The target is ferredoxin III from Alphaproteobacteria.

Target sequence: MSSFKTRDGTDYTPLYLTDINGATCIGCGRCFKVCPQSVMTLYGVDEAGEVLGIVTEDDDDDFDGELNRKIMKVEHPGACIGCNACARVCPKNCQTHVPAGELAA

Starting antibody Fv, numbered sequentially along each chain: VH: QVQLVQSGAEVKKPGASVKVSCKAFGYSVTDDYAHWVRQAPGQGLEWVGWIHYNDGKTNYAQKFQGRVTMTRDTSISTAYMELSRLRSDDTAVYYCARDRGDTIYLDIWGQGTMVTVSS VL: DIQMTQSPSSVSASVGDRVTIACRASESVDDYLNWYQQRPGKAPQLLIYAADKLQSGVPSRFSGSGSGTDFTLTINSLQPEDFATYYCQQSFYKPWTFGGGTKLEIK

All structures and binding effects described here come from computation, not experiment.

Candidate 1, VH G101S, scores about level with the starting design. This CDR-H3 position only grazes target I26 and K92, whether it holds glycine or serine. Nearby VH I104 picks up contact with target I26, to no evident benefit. The starting design remains the baseline, the design on which further substitutions are made.

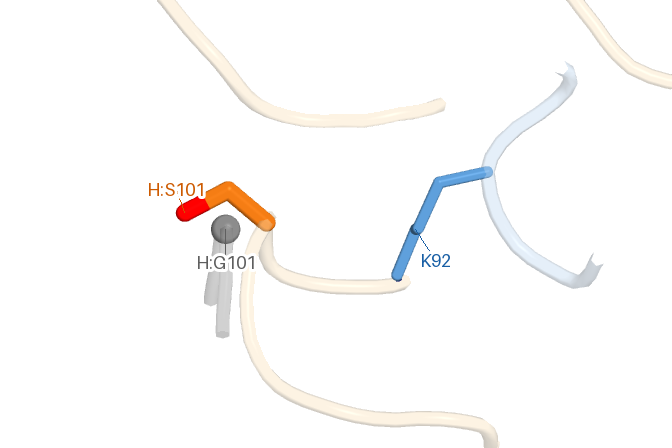
VH G101S beside target K92, with the old side chain in gray, the new one in orange and target residues in blue. Only one of the repeated predictions is pictured each time, with dashes for its possible hydrogen bonds; a bond that most other predictions lack is treated as absent in the text.

Candidate 2 combines VH G101W with VL F92L and gives a large predicted loss. In the baseline, VL F92 in CDR-L3 lies against target R30 and V89, and its backbone hydrogen-bonds to that arginine. The variant cannot be placed reliably on the target, so its contacts cannot tell us which substitution is responsible.

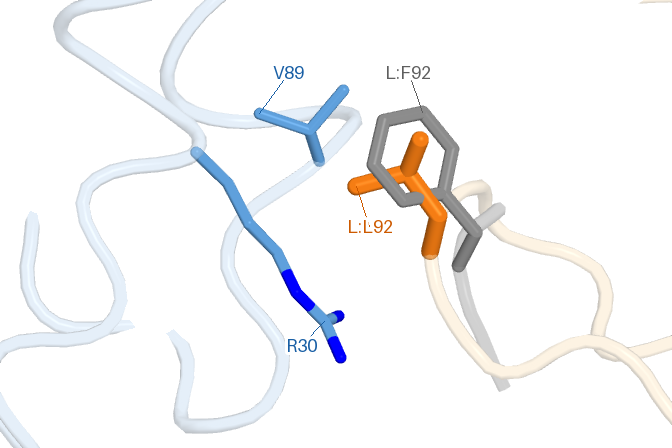
VL F92L with target R30 and V89.

Candidate 3, VH T103E with VL Y32D, comes out ahead in the prediction. In CDR-L1, a tyrosine resting on target R30 gives way to an aspartate that forms a salt bridge with it. VH 103 keeps its backbone hydrogen bond to target K92, while VL F92 loses its own to target R30. The new charge pair is a plausible cause, although neither substitution is tested alone. Both enter the baseline.

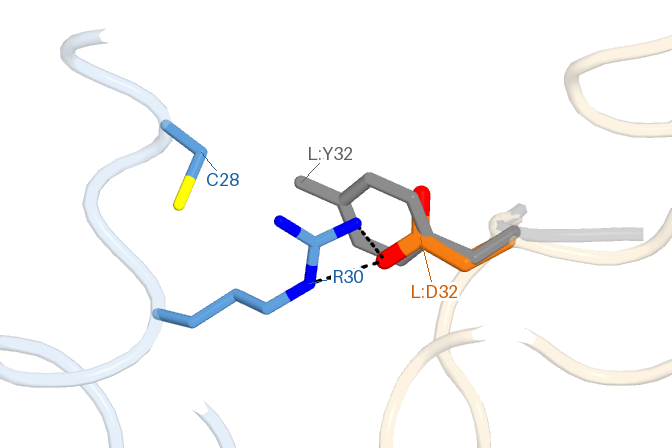
VL Y32D with target C28 and R30.

Candidate 4, VL Y93R, scores below the baseline. The CDR-L3 tyrosine lies against target R88 and V89, whereas arginine only brushes V89. New hydrogen bonds appear elsewhere, but some packing disappears, including that of VL F92 on target V34. An aromatic ring probably suits this surface better than a flexible cation placed beside a target arginine.

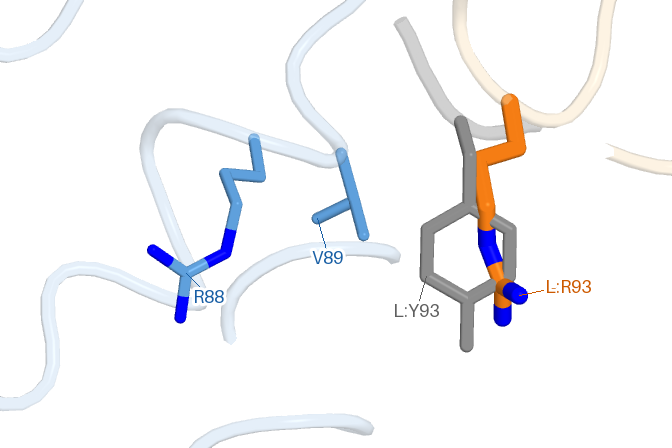
VL Y93R with target R88 and V89.

Candidate 5 makes the substitution VH E103D, for a predicted gain. Both residues hydrogen-bond to target K92 through the backbone, so the contacts do not explain the difference. Aspartate keeps the charge on a shorter, less flexible side chain, which may be easier to accommodate in CDR-H3. VH D103 is carried forward.

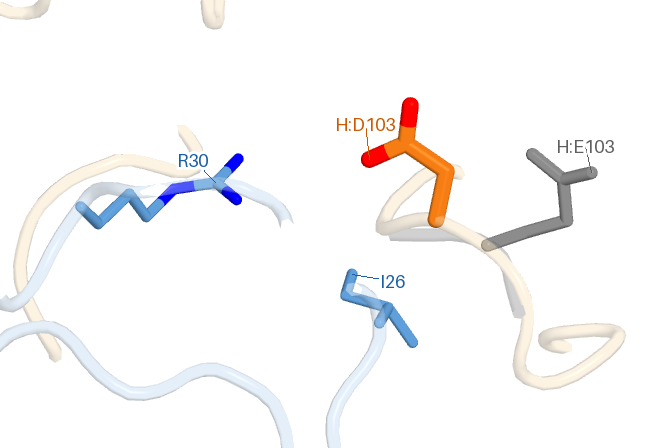
VH E103D with target I26 and R30.

Candidate 6 pairs VL D32L with VL K94G and falls far behind in the prediction. Leucine gives up the salt bridge to target R30 and hardly reaches that residue. VL K94 in CDR-L3 hydrogen-bonds to target N93 and to the backbones of target A87, R88 and C90, while glycine keeps no lasting contact. Either loss could be costly, and their shares cannot be separated.

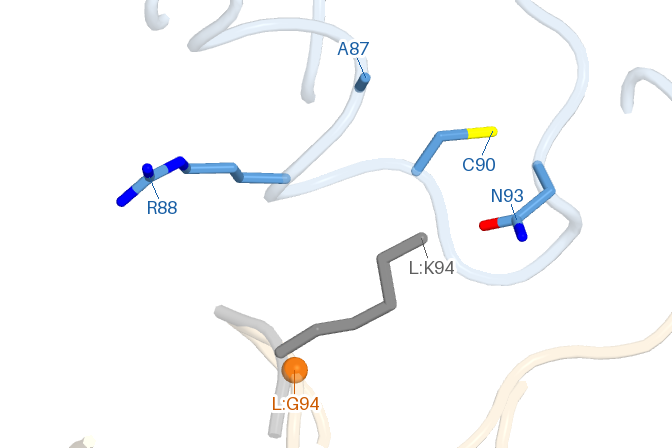
VL K94G with target A87, R88, C90 and N93.

Candidate 7, VL F92S, is predicted to destabilize the complex greatly. Phenylalanine spans target R30, V34 and V89, all in helices, while serine merely skims target R88 and V89. The VH contacts around target N93 also rearrange. Because this substitution stands alone, it shows that VL 92 matters in itself, probably because a large nonpolar ring covers the valines as a small polar group cannot.

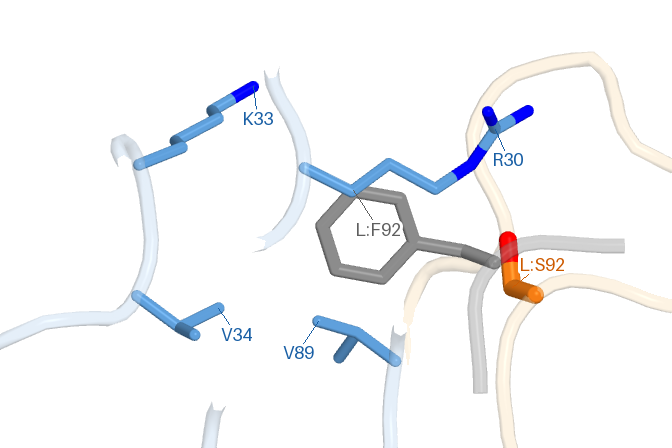
VL F92S with target R30, K33, V34 and V89.

Candidate 8, VH D103S plus VL F92Y, is inferior by the score. Serine preserves the backbone hydrogen bond to target K92 but removes a negative charge near a basic surface. Tyrosine still lies against target R30 and V89 and adds a backbone hydrogen bond to R30, yet it loses target V34. The missing charge, the added ring hydroxyl or both may account for the result.

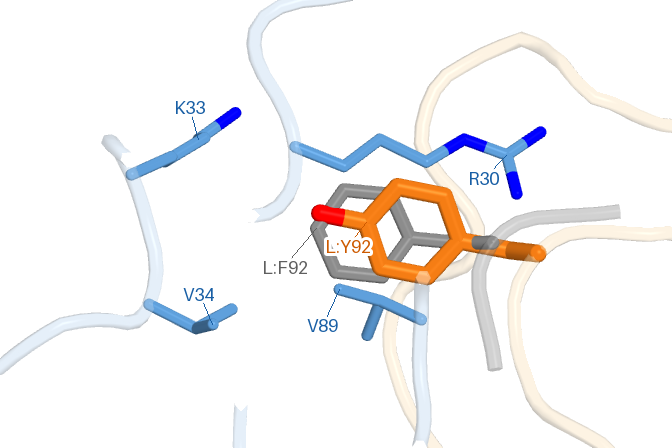
VL F92Y with target R30, K33, V34 and V89.

Candidate 9 carries VH Y33W and VL F92D, and scores far below the baseline. The first enlarges a CDR-H1 ring that rests on target K92, and the second puts a charge where phenylalanine covers target V34 and V89. No dependable binding arrangement emerges, so new contacts cannot be assessed. Losing the phenylalanine is a reasonable suspect given candidate 7, but the tryptophan may contribute.

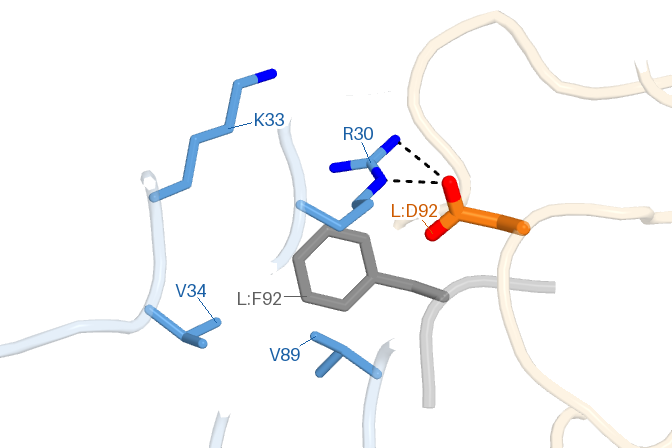
VL F92D with target R30, K33, V34 and V89.

Candidate 10, VH Y33E, brings a large predicted loss. Like tyrosine, glutamate lies against target K92, but it forms no salt bridge there. In CDR-H2, VH W50 and K57 lose their hydrogen bonds to the backbones of target P91 and N93, respectively, while VH H52 and N54 meet target T24. The tyrosine may help hold this region in register. An acid beside a lysine does not guarantee a charge pair.

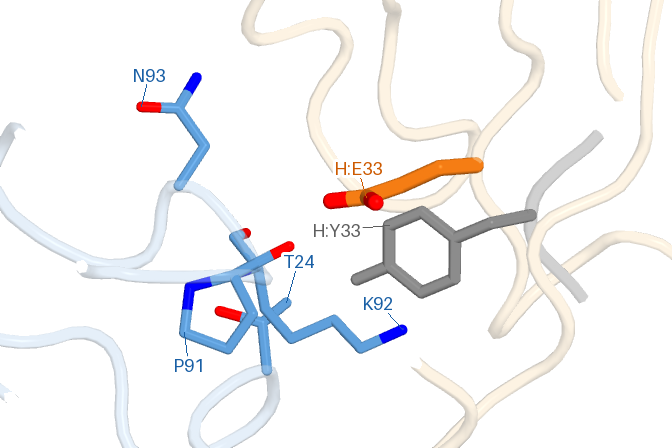
VH Y33E with target T24, P91, K92 and N93.

Candidate 11, VH D102V, comes out behind in the prediction. Valine settles against target I26, which the CDR-H3 aspartate scarcely reaches. Backbone hydrogen bonds form elsewhere, while VL W96 loses contact with target P91. The contacts alone do not clearly explain the outcome; negative charge in this loop may be worth more than the added hydrophobic contact.

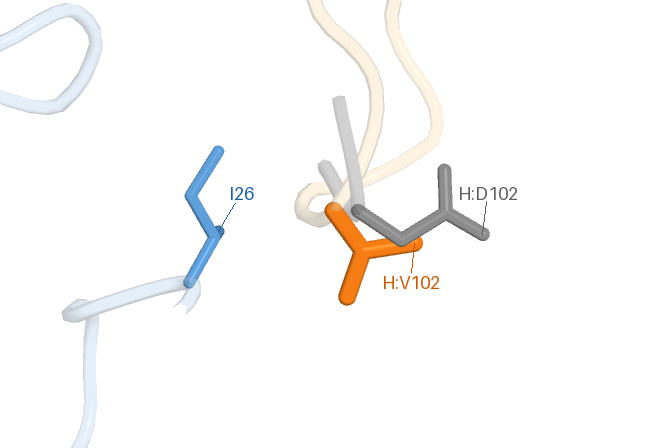
VH D102V with target I26.

Candidate 12 joins VH D99K to VL S91G and is far inferior by the score. The charge reversal in CDR-H3 trades a salt bridge with target K92 for a hydrogen bond to the backbone of target P91. In CDR-L3, glycine loses the serine's backbone hydrogen bond to target R30, and CDR-H2 sheds contacts as well. Repulsion between lysines is a likely contributor, although the pairing leaves that unproven.

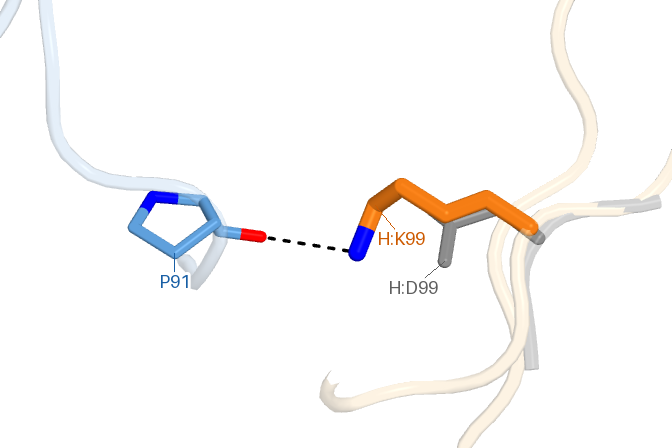
VH D99K with target P91, the old binder overlaid on the new pose.

Candidate 13, VH R100E with VL K94R, is predicted to destabilize the complex markedly. Neither residue at VH 100 in CDR-H3 holds a persistent target contact. Arginine at VL 94 retains the lysine's hydrogen bonds but leans on target N93 instead of R88, while VH N59 loses target N93 and VL W96 loses target P91. These modest shifts do not explain so large an effect. A change in loop shape or a poor fit of the bulkier arginine is possible.

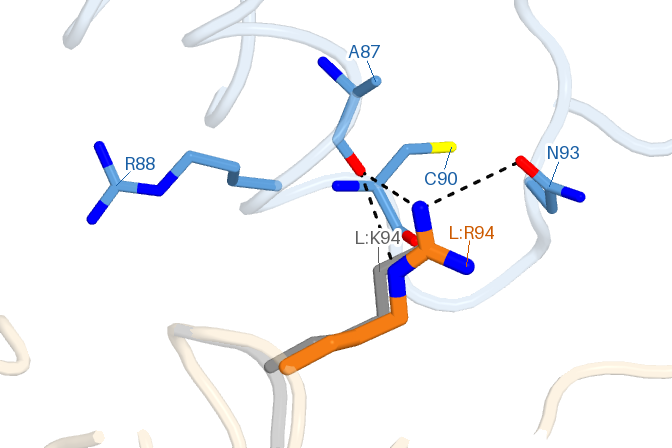
VL K94R with target A87, R88, C90 and N93.

Candidate 14, VH I104T, scores above the baseline. Isoleucine at this CDR-H3 position sits against target P91 and K92. Threonine keeps the P91 contact and hydrogen-bonds to target R30, although VL W96 no longer rests on P91. A similarly branched side chain bearing a hydroxyl seems well suited to a spot between a proline and an arginine. VH T104 joins the baseline.

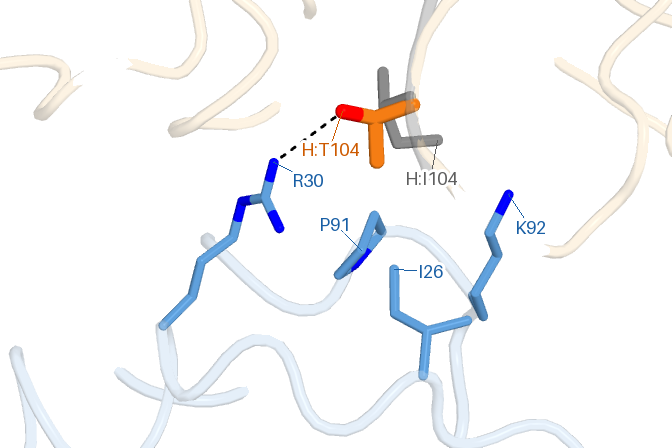
VH I104T with target I26, R30, P91 and K92.

Candidate 15 combines VH Y33D and VH W50E, for a predicted loss. Aspartate replaces the tyrosine's packing on target K92 with a salt bridge, but VH D99 loses its salt bridge to that lysine and VH D103 its backbone hydrogen bond. Glutamate only grazes target P91, whereas tryptophan bonds to its backbone and covers target K92 and N93. The new charge pair apparently just displaces an existing one, while aromatic surface is given up.

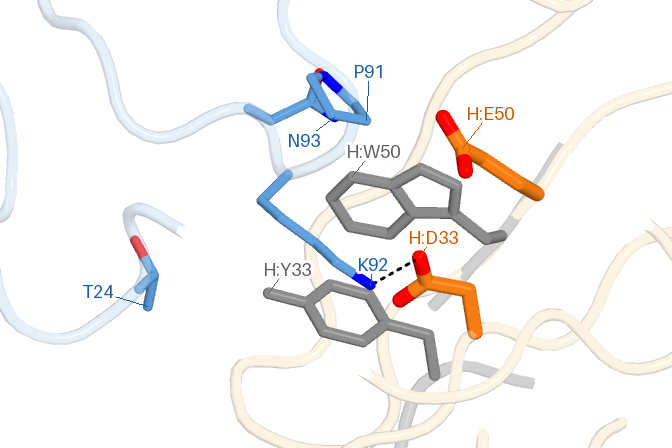
VH W50E and VH Y33D with target T24, P91, K92 and N93.

The best design overall is candidate 14, which differs from the start by VH T103D, VH I104T and VL Y32D. It scores far above the starting design, and its interface is modelled with confidence.

Final sequence: VH: QVQLVQSGAEVKKPGASVKVSCKAFGYSVTDDYAHWVRQAPGQGLEWVGWIHYNDGKTNYAQKFQGRVTMTRDTSISTAYMELSRLRSDDTAVYYCARDRGDDTYLDIWGQGTMVTVSS VL: DIQMTQSPSSVSASVGDRVTIACRASESVDDDLNWYQQRPGKAPQLLIYAADKLQSGVPSRFSGSGSGTDFTLTINSLQPEDFATYYCQQSFYKPWTFGGGTKLEIK

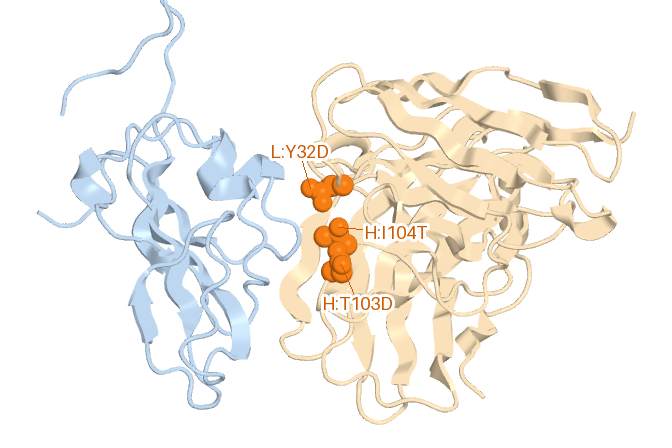
The whole final complex, with the target in pale blue, the binder in pale orange and side chains that differ from the start as orange spheres.

The predictions favor a binder that meets this target's basic residues with well-placed short acids: VL D32 at target R30, VL D30 at target K33 and VH D99 at target K92. In CDR-H3, they prefer aspartate to valine at VH 102, aspartate to glutamate at VH 103, and a hydrogen-bonding threonine to isoleucine at VH 104.

Around these polar contacts, they favor aromatic rings: VL F92 across target R30, V34 and V89, VL Y93 on target V89, and VH Y33 and W50 against the target loop bearing K92. Lysine at VL 94, which bonds to the target backbone, also appears worth keeping. The evidence for VL D32, VL K94, VH W50 and VH D99 comes from paired substitutions, and that for VL D30 from the modelled structure alone. The changes to avoid are shrinking VL F92 to a small polar residue, exchanging interface rings for charged side chains, and removing or reversing the acids that face target R30 and K92.